Editing a nanobody against an actinomycete glyoxalase

The target is a glyoxalase from Actinomycetes: MFKTVLTVVEDLAAAKAAWSAILGDPSTDSPYYVGWTDGDHEVGLTPVQDPADKGSVAYWHTSDIDAAMSGVVDAGGSRVKEPQDVGGGRLVAVVADPEGNRIGLIQDPA

The starting nanobody, numbered sequentially like the target: DVQLQASGGGSVQAGGSLRLSCVASQNGIDRFVMGWYRQVPGSQRERVALIGPVMIEYAGSVEGRFTISRDNAKNSIYLQMNNLKPEDSAVYYCRADRKTSYWGQGTQVTVSS

Here is the predicted structure of the unmutated complex.
């Protein structure tokens, strides 16, 4: 179900300090990604590369990422980012609801 | 403490391809941010490609030509380098980040025109 919130930021150090005040010390602390894990769930921060990606997206697991994306479009939403393999066979994508709120999708290999 | 072993460097003509490998000494690399960096003499190491839990990032100069991948079962990351250019010549290093950062030893890539 819910897997990860990824927040894309302009100032990673400032965001790290703010989130650490709530979540404590990161479990991953790199110049390009800062993360906190709680079981199978994660909060992540990464520096902006594409300004259109800035902000927070919550990612939900799906067993069929293409079907989930098509279902959102059928409901009046849109495709924002097509599925991409981010390593180990994990696919990620982004759709938006009819108001433009972004919804992240993760498909892990079977 | 994580040890990283990089390999796969070599000499190639411009337009050629190479595949770098980096093997980690412990399991669970899917929870790390892993990546490739490169360095020419007299310069700082620069980011080439990163692979994290939900993202892959490339330096603009290599996007479309290089592909980072991860095989969690083999505790390895790879860098497929296609359409190589002389400016890609460098020592390439793999890196793993968790609470602390670990570097592999470098592997030399030399691209001749």
């Amino acid at each position: 179900m819910f897997k990860t919130v990824l927040t894309v930021v302009e100032d990673l150090a400032a965001a790290k300090a703010a989130w650490s005040a709530i979540l404590g010390d990161p479990s991953t602390d790199s110049p390009y990604y800062v993360g906190w894990t709680d079981g199978d769930h994660e909060v992540g921060l990464t520096p902006v590369q594409d300004p259109a990606d800035k902000g927070s997206v919550a990612y939900w697991h799906t067993s069929d990422i293409d079907a989930a994306m098509s279902g959102v479009v059928d409901a009046g939403g849109s495709r924002v980012k097509e599925p991409q393999d981010v390593g180990g066979g994990r696919l990620v994508a982004v759709v938006a609801d009819p108001e433009g709120n972004r919804i992240g999708l993760i498909q892990d290999p079977a | 403490d994580v040890q990283l072993q990089a390999s796969g460097g070599g000499s190639v003509q411009a337009g050629g391809s190479l595949r770098l490998s980096c093997v980690a000494s412990q399991n669970g690399i899917d929870r790390f941010v892993m990546g490739w960096y490169r360095q020419v003499p007299g310069s700082q190491r620069e980011r080439v490609a990163l692979i994290g839990p939900v993202m892959i990032e490339y330096a603009g100069s290599v996007e479309g030509r290089f592909t980072i991948s991860r095989d969690n079962a083999k505790n390895s990351i790879y860098l497929q380098m296609n359409n190589l250019k002389p400016e890609d010549s460098a020592v390439y290093y793999c890196r793993a980040d968790r609470k602390t950062s670990y570097w592999g030893q470098g592997t030399q890539v030399t691209v001749s025109s």

All structures and binding effects here are computed predictions; none were measured.

The first round puts arginine in place of the binder's Tyr58, a CDR2 residue with no steady hold on the target. In comparison to the running best, still the starting design, the variant shows about the same predicted affinity. Arg58 finds no lasting partner either, which probably explains the tie, and the edit is dropped.

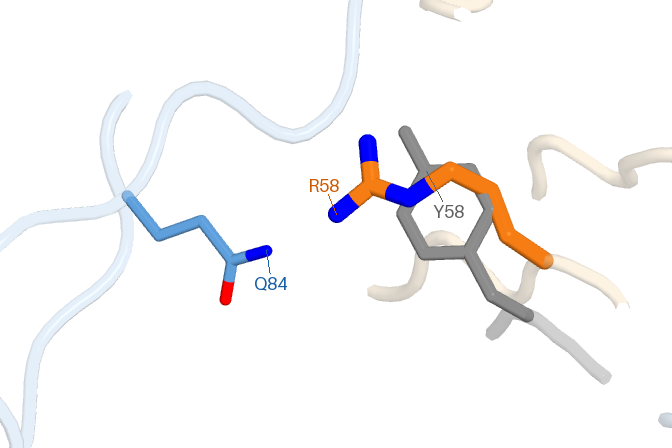
Arginine in place of Tyr58 with target Gln84; in close-ups the old side chain is gray, the new one orange and target residues blue. The close-ups each come from a single predicted structure, whose polar contacts are dashed; the text follows the consensus of the predictions, so the two can differ.

Round two tries arginine in place of Asp97, which sits in CDR3 against target Ser30. I'd call this a loser for predicted binding, by a wide margin. The variant cannot be placed reliably on the target, so we can only guess that a long, positive side chain is a poor substitute for this short acid.

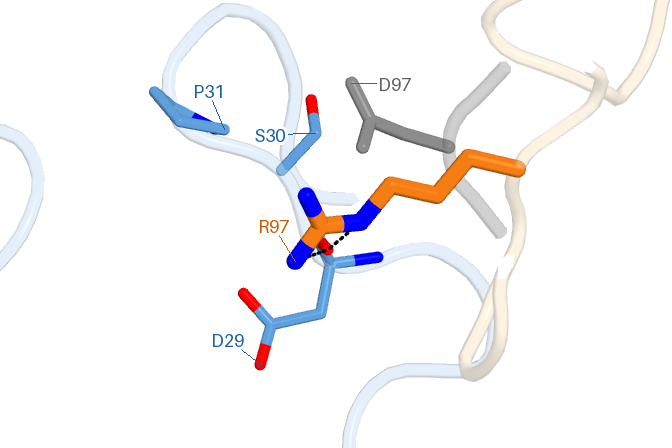
Arginine in place of Asp97, with target Asp29, Ser30 and Pro31.

Round three has tyrosine in place of Arg31, a CDR1 residue that brushes target Thr28, Thr37 and Gly39. With this edit, modelled binding comes out about equal to the running best. The ring only grazes Thr28, suggesting that the position is too peripheral to matter much. Arg31 stays.

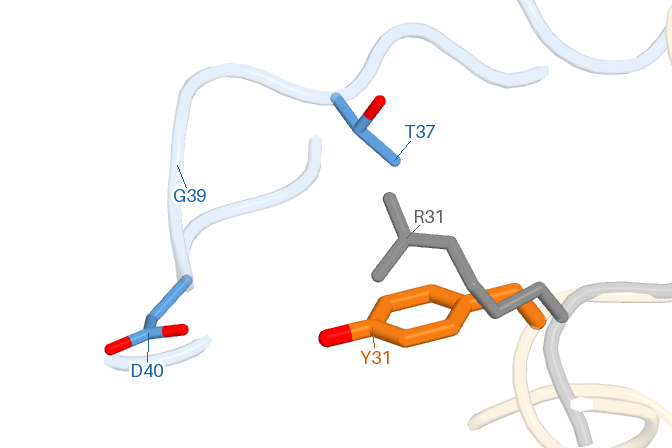
Tyrosine in place of Arg31, with target Thr37, Gly39 and Asp40.

Round four puts phenylalanine in place of CDR2's Pro53, which rests against target Tyr33 and Glu42 and hydrogen-bonds through its backbone to target Arg90. This variant is predicted to bind more tightly and becomes the running best. Phe53 keeps those contacts, while binder Val54 gains target Tyr59 and the backbone of binder Tyr58 bonds to target Gln49. The larger ring plausibly covers Tyr33 better, and removing proline may let the loop settle.

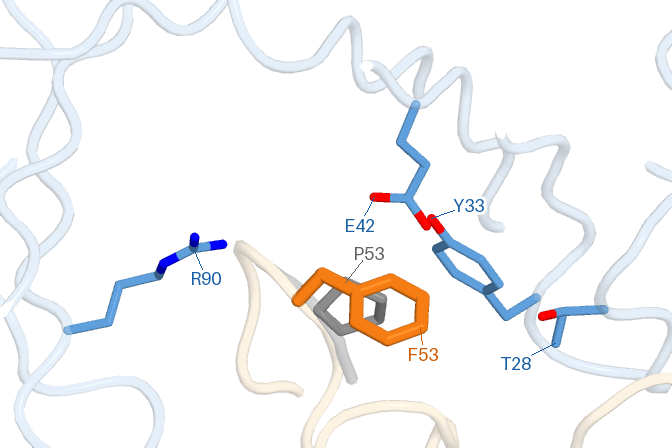
Phenylalanine in place of Pro53, with target Thr28, Tyr33, Glu42 and Arg90.

Round five makes three CDR2 edits: serine in place of Ile51, arginine in place of Phe53 and valine in place of Tyr58. The old residues touch target Val86, the Tyr33 patch and Gln49, respectively. Versus the running best, the variant is predicted to be the weaker binder. Ser51 bonds to the backbone of Val86, and Val58 loses Gln49. Arg53 forms a salt bridge with target Glu42 but sits near the like charge of target Arg90. Repulsion and lost nonpolar contact may outweigh the new bonds, though no single edit can be blamed.

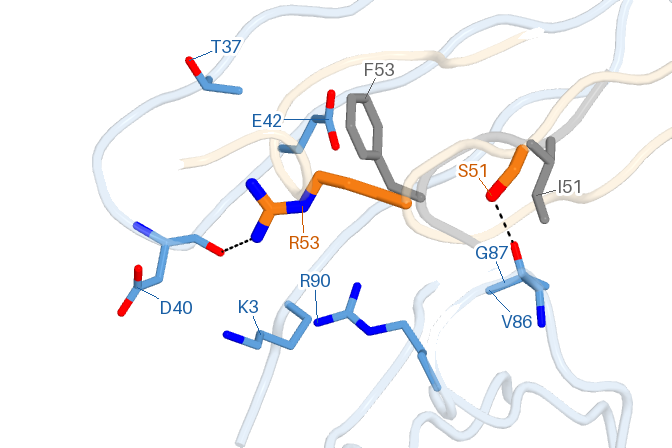
Arginine in place of Phe53 and serine in place of Ile51, with target residues including Glu42, Val86 and Arg90.

Round six, also in CDR2, puts alanine in place of Gly52, isoleucine in place of Val54 and asparagine in place of Glu57. Gly52 skims target Val86, and Glu57 skims target Thr46, Pro47 and Gln49. Val54 nestles among target Thr4, Leu6, Tyr59, Val92 and Ile106. The variant shows a gain in predicted affinity, and all three edits are carried forward. Ala52 reaches target Tyr33, Ile54 keeps the pocket contacts except Val92, and Asn57 hydrogen-bonds to Gln49. Binder Asp97 also gains a hydrogen bond to target Ser30. A snugger fit seems likely, but the credit belongs to the set.

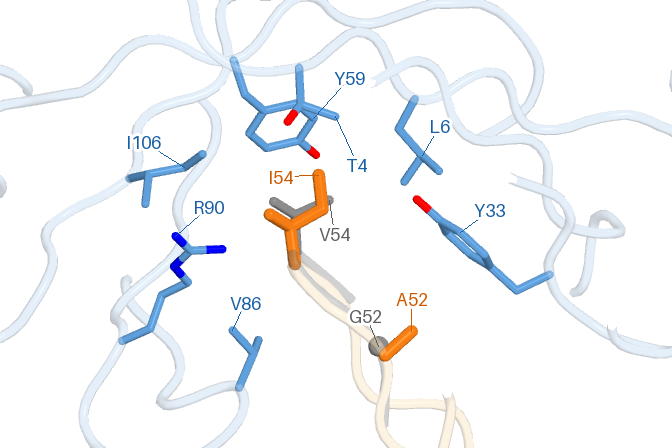
Isoleucine in place of Val54 and alanine in place of Gly52, with target residues including Leu6, Tyr33, Tyr59 and Ile106.

Round seven tries valine in place of Ile54, in that pocket, with glycine in place of Arg98 and threonine in place of Ser101 in CDR3. Arg98 bonds backbone to backbone with target Asp29, which Ser101 lightly touches. I'd call the combination a loser for predicted binding. Val54 regains target Val92 and Gly98 keeps the backbone bond, but Thr101 has no steady contact. Binder Arg95 loses target Pro31 and Asp97 loses its bond to Ser30, so the trouble may lie in CDR3.

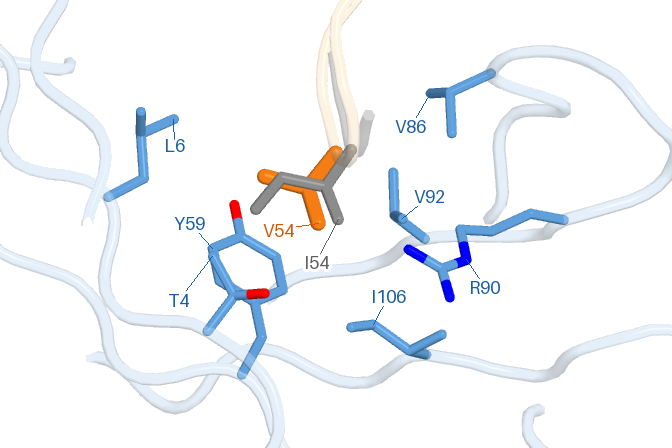
Valine in place of Ile54, with target residues including Thr4, Leu6, Tyr59, Val92 and Ile106.

Round eight combines isoleucine in place of Asn57, histidine in place of Tyr58 and threonine in place of Asp97. The first two old residues hydrogen-bond to target Gln49, the third to target Ser30. With these edits, computed binding comes out far weaker than for the running best. Ile57 and Thr97 still touch their partners, His58 does not, and none keeps its hydrogen bond. Losing polar anchors in two loops at once is a likely cause.

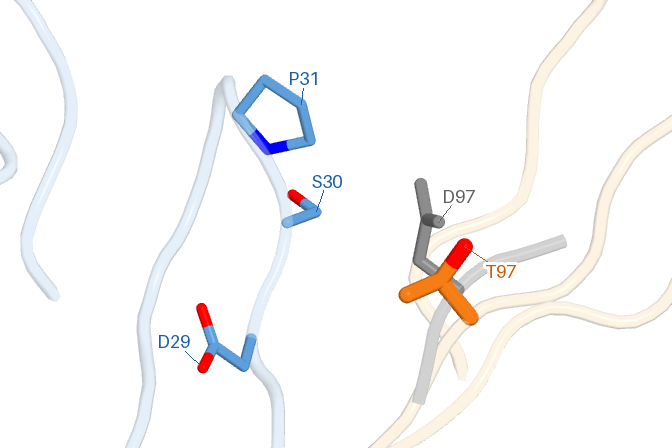
Threonine in place of Asp97, with target Asp29, Ser30 and Pro31.

Round nine puts leucine in place of Ile54, which contacts target Thr4, Leu6, Tyr59 and Ile106. This variant is predicted to bind about as tightly as the running best, and Ile54 stays. Leucine meets the same residues, so the largely nonpolar pocket appears to accept either shape.

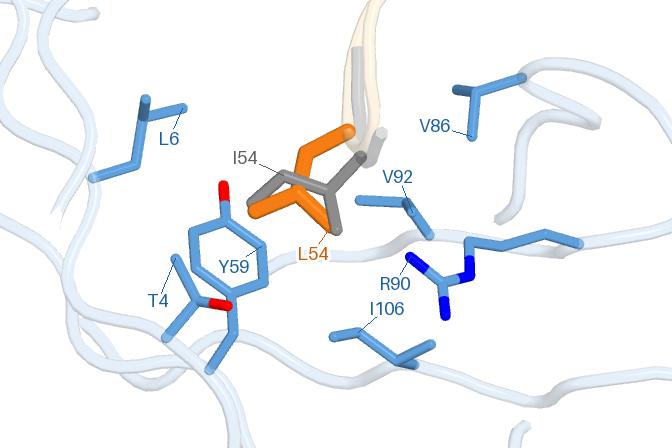
Leucine in place of Ile54, with target residues including Thr4, Leu6, Tyr59 and Ile106.

Round ten tries tyrosine in place of Asp97, the binder residue bonded to target Ser30. Versus the running best, the variant is expected to be much the weaker binder. Tyr97 lies against Ser30 and Pro31 and bonds to the backbone of target Asp29, but the Ser30 bond is gone, as is binder Phe53's bond to target Arg90. The bulky ring may shift the whole binder, so new local contacts can mislead.

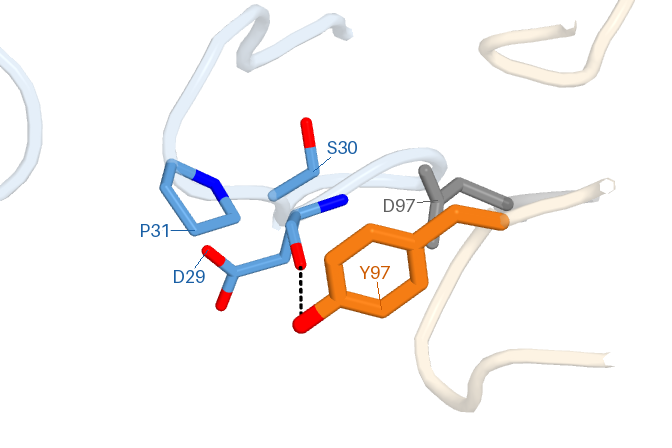
Tyrosine in place of Asp97, with target Asp29, Ser30 and Pro31.

Round eleven puts proline in place of Asp97, again at the Ser30 contact. The variant shows a large loss of predicted affinity. No dependable bound arrangement emerges, but proline's side chain cannot hydrogen-bond and its ring constrains the backbone, either of which could unsettle CDR3.

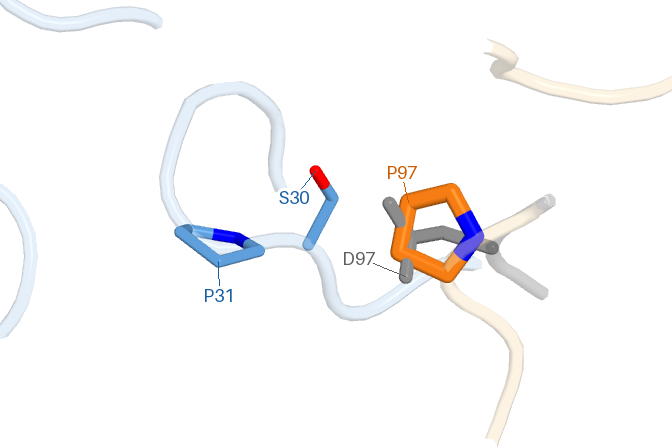
Proline in place of Asp97, laid onto the earlier design's pose, with target Ser30 and Pro31.

Round twelve isolates threonine in place of Ser101, which just reaches target Asp29. I'd call it a loser for predicted binding. Thr101 has no steady contact, and binder Asp97 again loses its bond to Ser30. The extra methyl group may disturb the loop, and this edit alone could account for round seven.

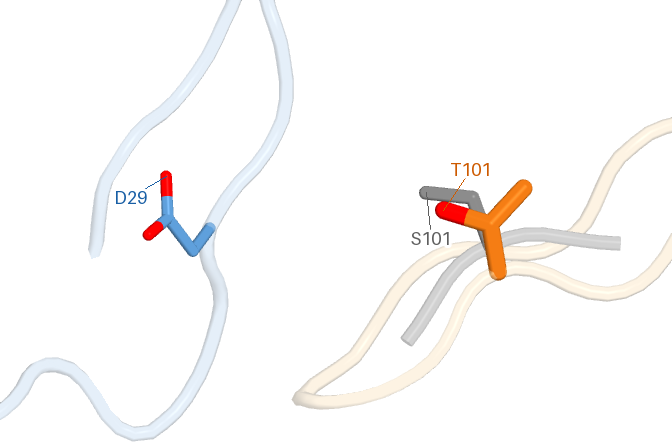
Threonine in place of Ser101, with target Asp29.

Round thirteen has leucine in place of Met55, a CDR2 residue lying against target Tyr33 and Thr46. With this edit, predicted binding comes out about level with the running best. Leu55 keeps both contacts and adds target Leu6, while binder Tyr37 loses target Tyr32. The similarly sized nonpolar residues seem interchangeable, and Met55 stays.

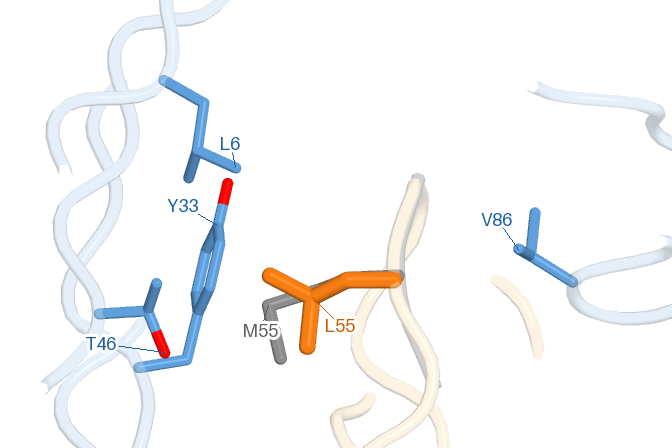
Leucine in place of Met55, with target Leu6, Tyr33, Thr46 and Val86.

Round fourteen brings threonine in place of Ala52, glutamate in place of Ile56 and tyrosine in place of Arg95. The old residues lean on target Tyr33, Val86 and Pro31, respectively. This variant is predicted to bind less tightly than the running best. Thr52 keeps Tyr33, but Glu56 and Tyr95 make only glancing contacts. A charge probably suits nonpolar Val86 poorly, although the three effects cannot be separated.

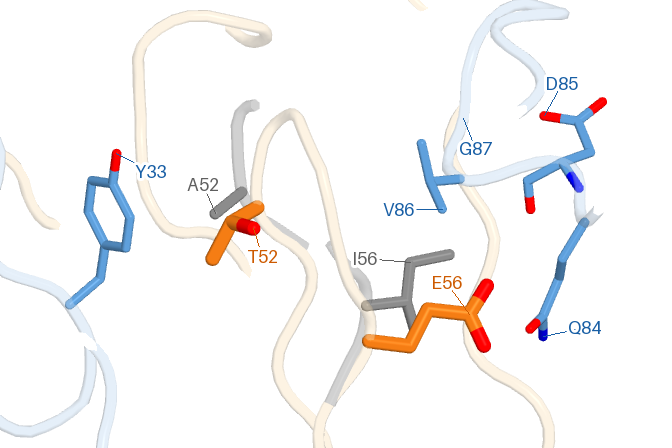
Glutamate in place of Ile56 and threonine in place of Ala52, with target residues including Tyr33, Asp85 and Val86.

Round fifteen returns to arginine in place of Tyr58, whose backbone now bonds to target Gln49. Versus the running best, the variant is predicted to be the stronger binder, and it takes over. Arg58 keeps that bond and the backbone of binder Ile56 adds another to Gln49, while binder Asn57 trades its hydrogen bond for close contact with Gln49 and target Tyr32. The arginine side chain has no clear partner, so its effect may be indirect. The same edit was neutral in round one, before its neighbours changed.

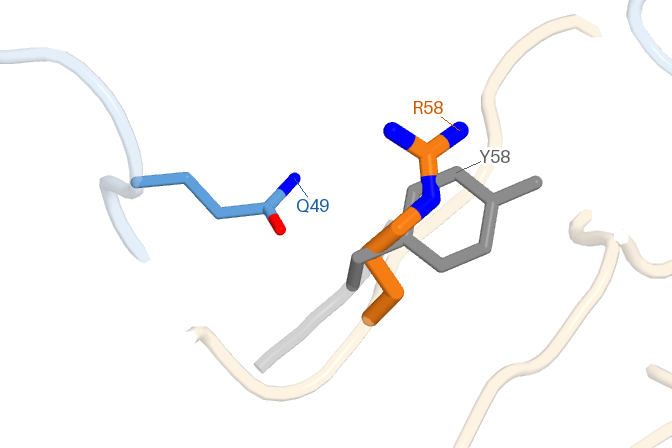
Arginine in place of Tyr58, with target Gln49.

Round sixteen puts serine in place of the binder's Val33, which sits in CDR1 against target Ser30 and Tyr33. The variant shows a steep loss of predicted affinity. Ser33 scarcely reaches either residue, and binder Asp97 loses its bond to Ser30. Valine's nonpolar bulk probably fills a space that serine leaves open.

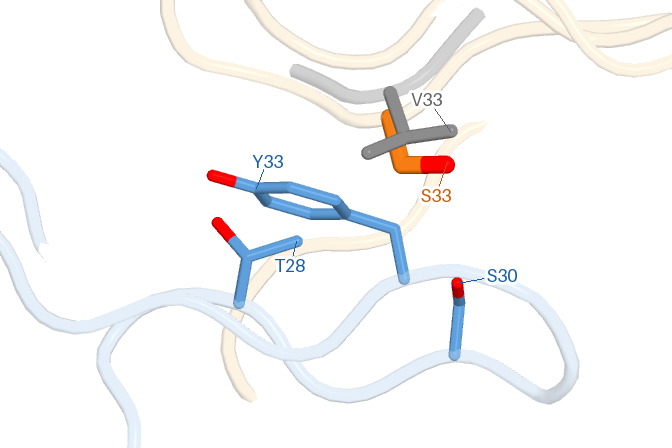
Serine in place of Val33, with target Thr28, Ser30 and Tyr33.

The best design overall comes from round fifteen and carries Ala52, Phe53, Ile54, Asn57 and Arg58. It is predicted to bind far better than the start, with a confidently modelled interface.

Its sequence is: DVQLQASGGGSVQAGGSLRLSCVASQNGIDRFVMGWYRQVPGSQRERVALIAFIMINRAGSVEGRFTISRDNAKNSIYLQMNNLKPEDSAVYYCRADRKTSYWGQGTQVTVSS

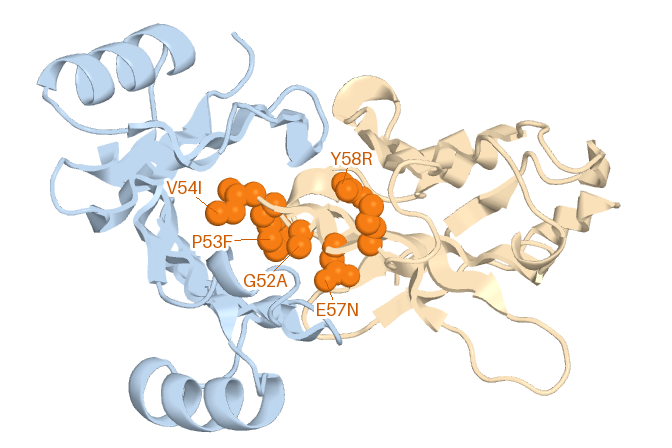
The final complex, with the target pale blue, the binder pale orange and side chains that differ from the start as orange spheres.

For this target, the predictions favor nonpolar cover around its Tyr33, supplied by binder Val33, Ala52 and an aromatic ring at 53. They favor isoleucine or leucine at binder position 54, in the pocket by target Leu6, Tyr59 and Ile106, and methionine or leucine at 55. Binder Ile56 lies against target Val86, while Asn57 and the backbones of Ile56 and Arg58 engage target Gln49.

In CDR3 they favor keeping Asp97 bonded to target Ser30 and leaving Ser101 alone, alongside backbone bonds from binder residues 98 and 99 to target Asp29 and Ser27. The clearest things to avoid are replacing Asp97, shrinking binder Val33 to serine and putting threonine at 101. Charges at binder positions 53 and 56 also look unfavorable, though they were tried only alongside other edits.